Tuning a minibinder against a DUF2691 family protein

A tyrosine sits in a loop of the DUF2691 family protein from Exiguobacterium, just ahead of a hydrophobic stretch of strand. It forms part of a site that mixes aromatic rings with aspartate-bearing loops, and this site is the target of an 83-residue helical minibinder. All structures and binding effects described here are model predictions, so experiments could show something different.

Target sequence: MNTIIDRFTSIQQVIDSLGTQVTKYNWMLTDVDGNIPDRHLHYFDDVREFEEGWVYWIKGEQLIQFVHMPDVYFIWGVFSGFDSKQYITFEQLDVYPFADGNAELWIESPHIQHRAAVCELILWDSSHVLLLSKNSELTEQFRKAHPDWRSLEEYNRTNELY

Starting binder sequence: MTKEESKKLREEILEKYEEIKDNEEEAIKYIEELGEKYGVEKPEYQKVIAEGKKTGDFESTLKVLHFFLFKTSRLKKEKEKLQ

Predicted complex (target, then binder):
């Protein structure tokens, strides 16, 4: 079940709205445009630059703390959630999840980009938040916290972003 | 402000910062100039300056100011859609 919030929502508000569900995942951050100050990089288990872009790896419990540190914000960013019992190494990166310029997010039935990911949270140009999820509990928590939520599939059928 | 205009402004701000980064007084002055140019209220950009002084990281401070300008532009567009 896929969800969109059609308004600016900060990463702090988004992560707070998911609450302890965030800790069920290890998170891979890609296509980041925003600010991750160097003094906060210690929250991340690994940070590497690939030809496609930077990749950040962070445990869910650390992500909750990190987003509330001073000067942290995201204009763009794809947060791929993996089961916390699984840890995807950078050697296993065969796709680079991205949002900026990705028309596939706006088709009728968009899919989570990384095959091993359980969910994909997207900060889109500081104007939309998308949650693609295989986990209905995560989706229900997110929708409960954001009463103005819409089905992403319904939104894509009716909006000219495509 | 368009996405391209915003990206160019951010690049310009960071390039300027590289020229002045060893001079806190110049960094503060530049933040004030940006705030006035783009209509940011004085209490808001003073909070941004205070954080830069606290952390010593004026690069992040300038990025936050740029983000505030971008977000304000987005909220304005959303308000116009509701009319």
């Amino acid at each position: 079940m896929n969800t969109i919030i059609d308004r600016f929502t900060s990463i702090q508000q988004v992560i707070d709205s998911l609450g302890t569900q965030v800790t069920k995942y290890n998170w891979m951050l890609t296509d980041v445009d925003g600010n991750i100050p160097d003094r906060h990089l210690h929250y991340f288990d690994d940070v590497r630059e690939f030809e496609e872009g930077w990749v950040y790896w962070i445990k869910g419990e650390q992500l909750i703390q990190f987003v509330h540190m001073p000067d942290v914000y995201f204009i763009w960013g794809v947060f791929s959630g993996f089961d916390s019992k699984q840890y995807i190494t950078f050697e296993q990166l065969d796709v680079y999840p991205f949002a900026d310029g990705n028309a596939e997010l706006w088709i009728e039935s968009p899919h989570i980009q990384h095959r091993a990911a359980v969910c994909e949270l997207i900060l889109w140009d500081s104007s939309h938040v998308l949650l693609l999820s295989k986990n209905s509990e995560l989706t229900e928590q997110f929708r409960k916290a954001h009463p103005d939520w819409r089905s992403l599939e319904e939104y894509n059928r009716t909006n000219e972003l495509y | 402000m368009t996405k391209e205009e915003s990206k160019k402004l951010r690049e310009e701000i960071l390039e300027k910062y590289e020229e002045i980064k060893d001079n806190e007084e110049e960094a503060i002055k530049y933040i004030e100039e940006l705030g006035e140019k783009y209509g940011v209220e004085k209490p808001e950009y003073q909070k941004v300056i205070a954080e830069g002084k606290k952390t010593g990281d004026f690069e992040s401070t300038l990025k936050v100011l740029h983000f505030f300008l971008f977000k304000t532009s987005r909220l304005k567009k959303e308000k116009e859609k509701l009319q």

The binder meets the target mainly through helix 4. Its Lys63, Val64 and Phe67 surround that tyrosine, target Tyr73, while binder Arg10, Asp57 and Arg74 form salt bridges with target Asp33, Arg39 and Asp125, respectively. Each candidate carries one mutation and is compared with the parent sequence, meaning the best design up to that point.

The first candidate carries p.Phe70Tyr, and our model estimates that it boosts binding greatly. In helix 4 of the binder, Phe70 rests against target Ser126. Tyrosine lies against target Ile75 instead and hydrogen bonds to Asp125. The added hydroxyl probably accounts for the gain, since it gives the carboxylate a partner while preserving the ring. This candidate becomes the parent sequence.

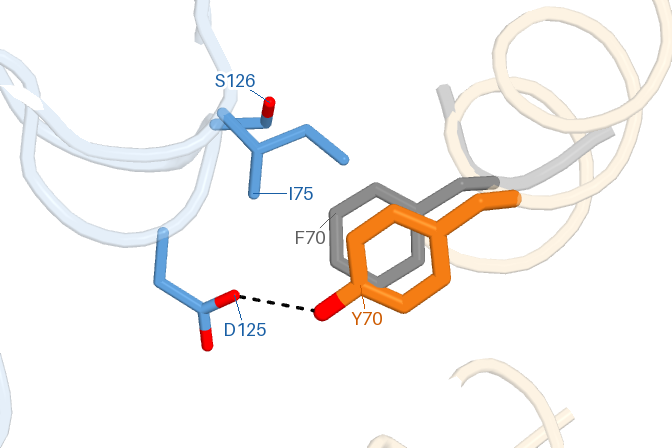
Close-up of p.Phe70Tyr, with the old side chain in gray, the new one in orange, and target Ile75, Asp125 and Ser126 in blue. The close-ups each come from a single predicted structure, whose polar contacts are dashed; the text goes by what most predictions agree on, which may be fewer bonds.

Once p.Glu51Leu is in the sequence, affinity is expected to be much lower. Binder Glu51, in helix 3, touches target Pro70 and lies near the like charge of Asp71, so removing its charge looks sensible on paper. With leucine, however, the model cannot place the binder reliably. The contacts do not explain this result, and Glu51 stays.

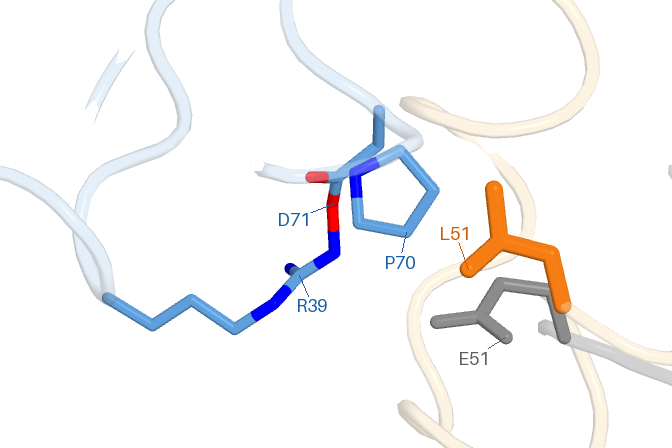
Mutation p.Glu51Leu beside target Arg39, Pro70 and Asp71.

It seems from the prediction that p.Tyr70His, placed in the parent sequence, is unfavorable to binding. Histidine keeps the hydrogen bond to target Asp125 but gives up the contact with Ile75. Elsewhere, binder Lys3 parts from target Trp76, and binder Glu51 from target Pro70. The hydrogen bond alone is apparently not enough, and the larger tyrosine ring may seat the binder better. Tyr70 is retained.

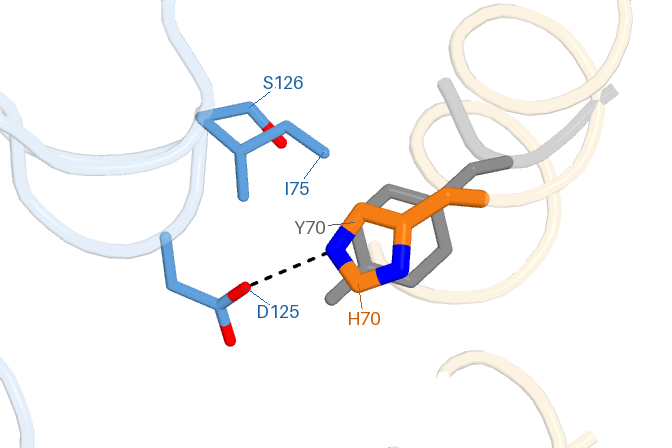
Mutation p.Tyr70His with target Ile75, Asp125 and Ser126.

In comparison to the parent sequence, the binder carrying p.Phe67Gln shows a large loss of predicted affinity. Phe67, in helix 4, nestles among target Phe8, Tyr73 and Ile75, whereas the glutamine variant has no dependable bound arrangement. A flexible polar amide is presumably a poor substitute for a ring on this hydrophobic patch. The mutation is dropped.

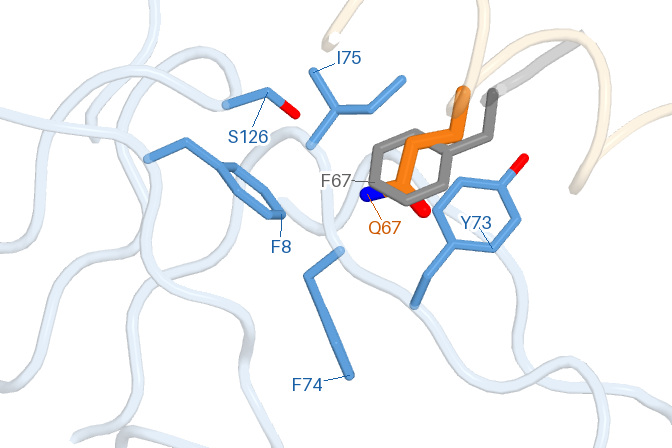
Mutation p.Phe67Gln among target Phe8, Tyr73, Phe74, Ile75 and Ser126.

When p.Ser60Gln is modeled, the complex is strongly destabilized. Binder Ser60, early in helix 4, hydrogen bonds to target Asn35 and sits against Asp71. Glutamine can also form hydrogen bonds, yet with it the binder's position becomes uncertain. Its longer side chain may not fit where the two proteins approach closely. The parent sequence keeps serine.

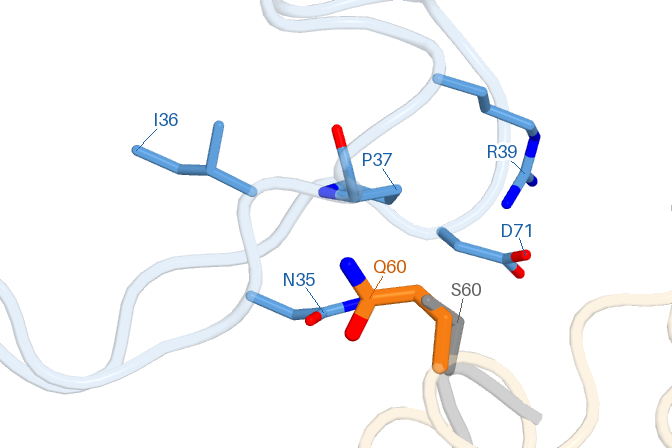
The p.Ser60Gln variant laid onto the parent's pose, with target Asn35, Ile36, Pro37, Arg39 and Asp71.

By the model's account, p.Val64Arg likely makes a much looser binder than the parent sequence. Val64, one turn further along helix 4, fits against target Asp71 and Tyr73. Arginine could in principle pair with the aspartate, but no convincing complex emerges. A plausible reading is that this spot suits a compact nonpolar group and cannot house a long charged one. Val64 remains.

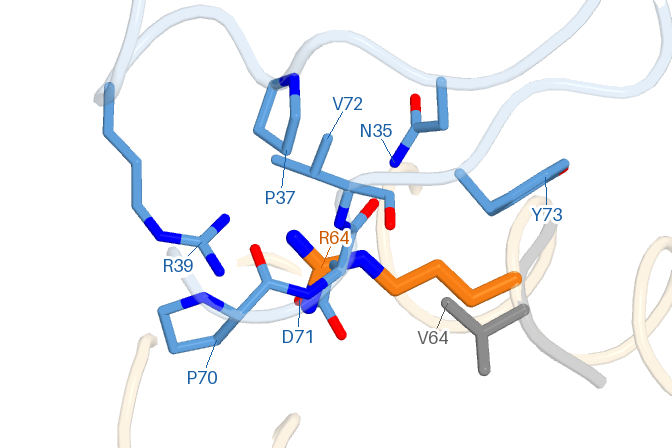
The p.Val64Arg variant overlaid on the parent's pose, near target residues including Asn35, Asp71 and Tyr73.

Our model estimates that p.Lys63Arg boosts binding by a wide margin. At this helix 4 position, both lysine and arginine lie against target Asn35 and Tyr73 and make a backbone hydrogen bond to Tyr73. Meanwhile, binder Lys3 loses contact with target Trp76, and binder Arg10 loses its hydrogen bond to the backbone of target Gly34. These changes do not account for the gain, although the flat guanidinium group may cover an amide and an aromatic ring better than lysine does. Arg63 joins Tyr70 in the parent sequence.

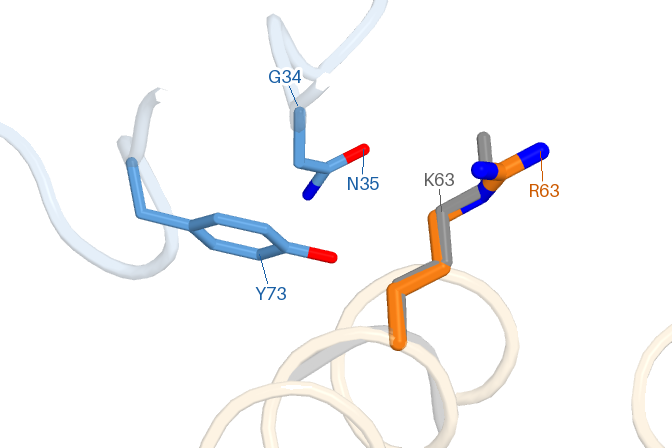
Mutation p.Lys63Arg next to target Gly34, Asn35 and Tyr73.

Once p.Ser60Thr is in the sequence, computed affinity is far lower. Threonine retains a hydroxyl like the one serine offers to target Asn35 and adds only a methyl group, yet the model no longer settles on a binding mode. The branch may crowd the space beside target Asn35 and Asp71, which would fit the glutamine result. This candidate is set aside.

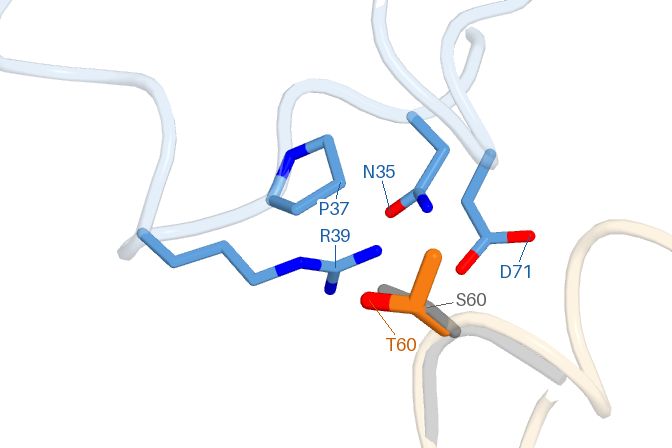
The p.Ser60Thr variant superposed on the parent's pose, with target Asn35, Pro37, Arg39 and Asp71.

In the model, p.Ser60Tyr seems highly unfavorable to binding. Tyrosine carries its hydroxyl at the far end of a bulky ring, poorly placed to reproduce serine's hydrogen bond to target Asn35, and the variant cannot be positioned with confidence. Glutamine, threonine and tyrosine differ in shape but are all larger than serine, so lack of room is the simplest inference. The parent sequence is unchanged.

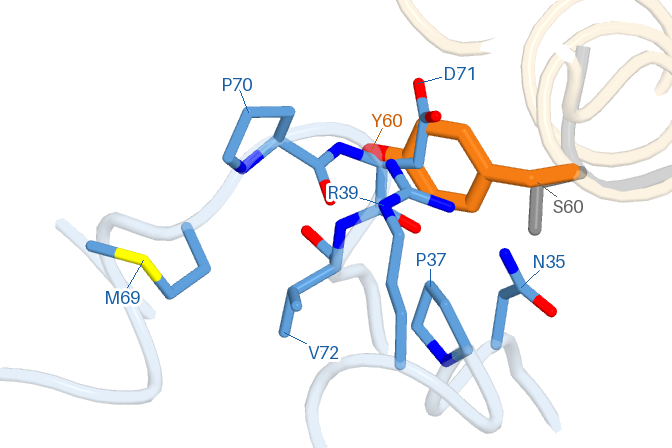
The p.Ser60Tyr variant laid onto the parent's pose, near target residues including Asn35, Pro37, Arg39 and Asp71.

Compared with the parent sequence, the binder carrying p.Tyr70Gln shows a steep loss of modeled affinity. Tyrosine provides contact with target Ile75 and a hydrogen bond to Asp125, while glutamine leaves the complex poorly defined. Taken with phenylalanine and histidine, this suggests that the position benefits from a large ring and a hydrogen bond donor together. Tyr70 stays.

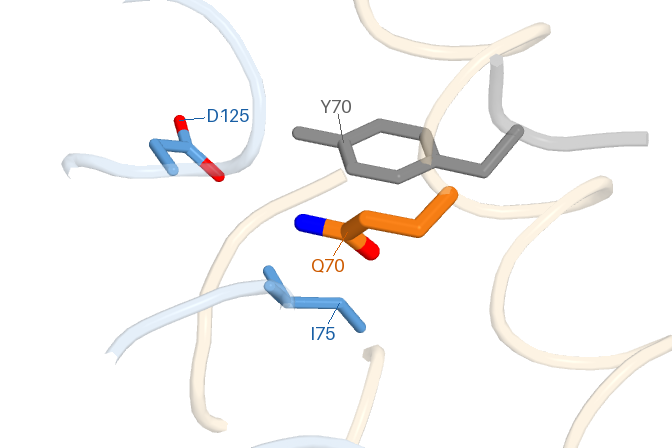
Mutation p.Tyr70Gln with target Ile75 and Asp125.

When p.Lys71Leu is modeled, the complex is stabilized. Binder Lys71, in helix 4, leans on target Phe8, and leucine keeps the same partner. The benefit probably comes from offering that ring a wholly nonpolar side chain, with no charged tip that needs water. Leu71 is carried forward with Arg63 and Tyr70.

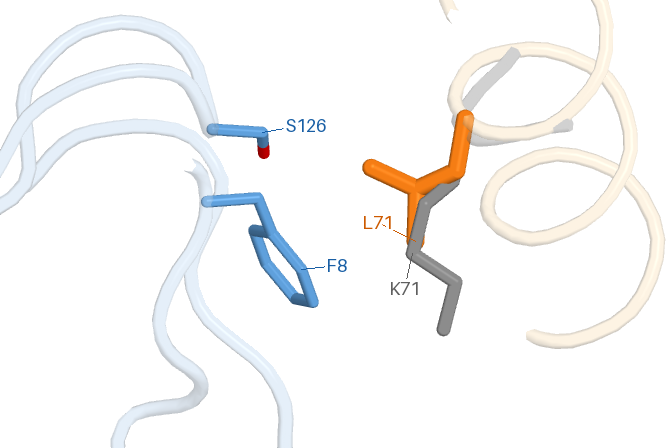
Mutation p.Lys71Leu beside target Phe8 and Ser126.

The reversion p.Arg63Lys likely makes the binder looser than the parent sequence, according to the prediction. Lysine preserves the contacts with target Asn35 and Tyr73, including the backbone hydrogen bond, and even adds a hydrogen bond to Asn35. The contacts again leave the preference unexplained, but it holds with either lysine or leucine at binder position 71. An extra hydrogen bond need not mean a better design, and Arg63 is kept.

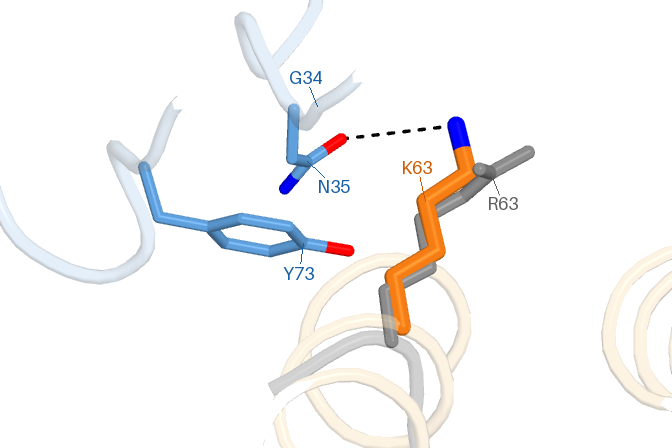
Mutation p.Arg63Lys with target Gly34, Asn35 and Tyr73.

Our model estimates that p.Arg74Phe diminishes binding sharply. From helix 4, Arg74 forms a salt bridge with target Asp125, hydrogen bonds to the backbone of Asp125 and Ser126, and lies along Ser126 and Ser127. Phenylalanine retains only the contact with Ser127. Having neither a charge nor a donor group, it presumably cannot satisfy this polar loop. Arg74 remains in place.

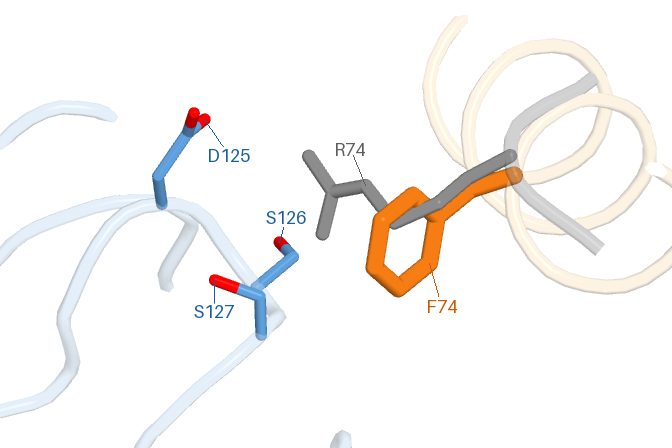
Mutation p.Arg74Phe against target Asp125, Ser126 and Ser127.

Once p.Ser60Gln is in the current parent sequence, which now includes Arg63 and Leu71, affinity is again predicted to be much lower. Serine still engages target Asn35 and Asp71, and glutamine again yields no trustworthy placement. Gains elsewhere on the helix do not appear to relieve the suspected crowding, so Ser60 stays.

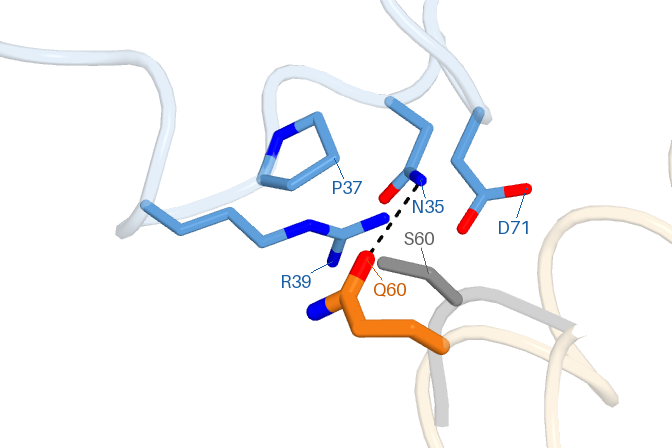
Mutation p.Ser60Gln near target Asn35, Pro37, Arg39 and Asp71.

It seems that p.Leu71Val, placed in the parent sequence, is largely inconsequential for predicted binding. Valine touches target Phe8 as leucine does. Nearby, binder Tyr70 regains a contact with target Ile75 that is absent from the current parent's model, while binder Arg74 loses its hydrogen bond to the backbone of target Ser126. These shifts may offset each other, and either aliphatic side chain appears to suit the ring. With no clear advantage to valine, Leu71 is retained.

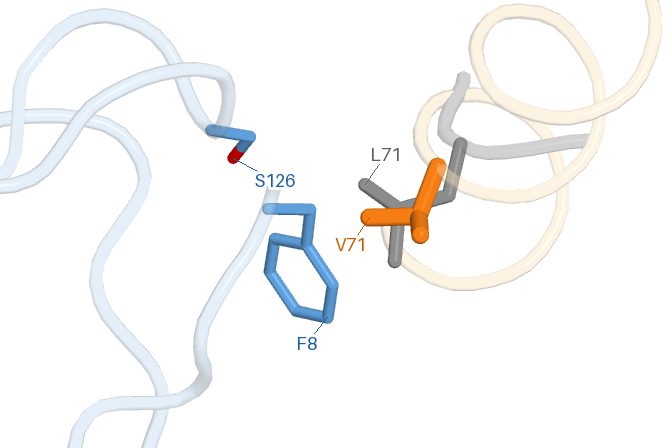
Mutation p.Leu71Val with target Phe8 and Ser126.

The best design of the series is p.Lys63Arg/p.Phe70Tyr/p.Lys71Leu. It is predicted to bind far better than the starting sequence, and its interface is modeled with confidence.

Final binder sequence: MTKEESKKLREEILEKYEEIKDNEEEAIKYIEELGEKYGVEKPEYQKVIAEGKKTGDFESTLRVLHFFLYLTSRLKKEKEKLQ

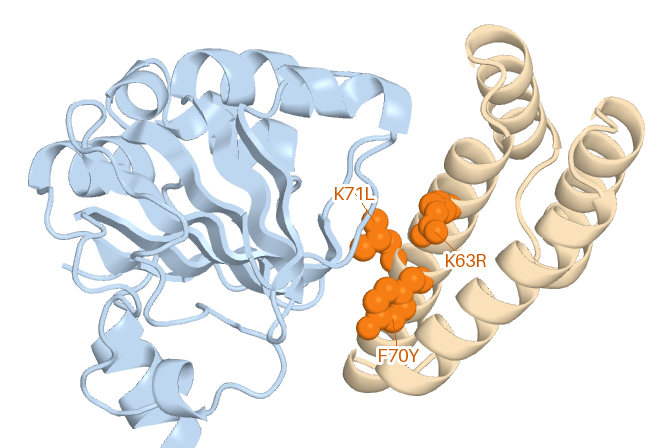
The whole final complex, with the target in pale blue, the binder in pale orange, and the side chains that differ from the start as orange spheres.

Against this target, the predictions favor a binder whose helix 4 matches each part of the surface in turn. The hydrophobic patch of target Phe8, Tyr73 and Ile75 is best served by compact Val64, aromatic Phe67 and an aliphatic residue, leucine or valine, at binder position 71. Arginine is preferred over lysine at position 63, beside target Asn35 and Tyr73. The target's Asp125 loop calls for hydrogen bond donors, namely tyrosine at binder position 70, which also supplies a ring, and arginine at 74, which also supplies a charge. Outside this helix, binder Lys3 and Lys7 pair with target Asp100, Arg10 with target Asp33, and Asp57 with target Arg39, although no candidate tests these salt bridges.

The predictions disfavor enlarging binder Ser60, even by a methyl group, placing a long charged side chain at 64, trading the ring at 67 or 70 for an amide, and replacing Glu51 or Arg74 with the hydrophobic residues tried. They favor modest changes that keep a residue's place at the interface and improve its chemical match to the target.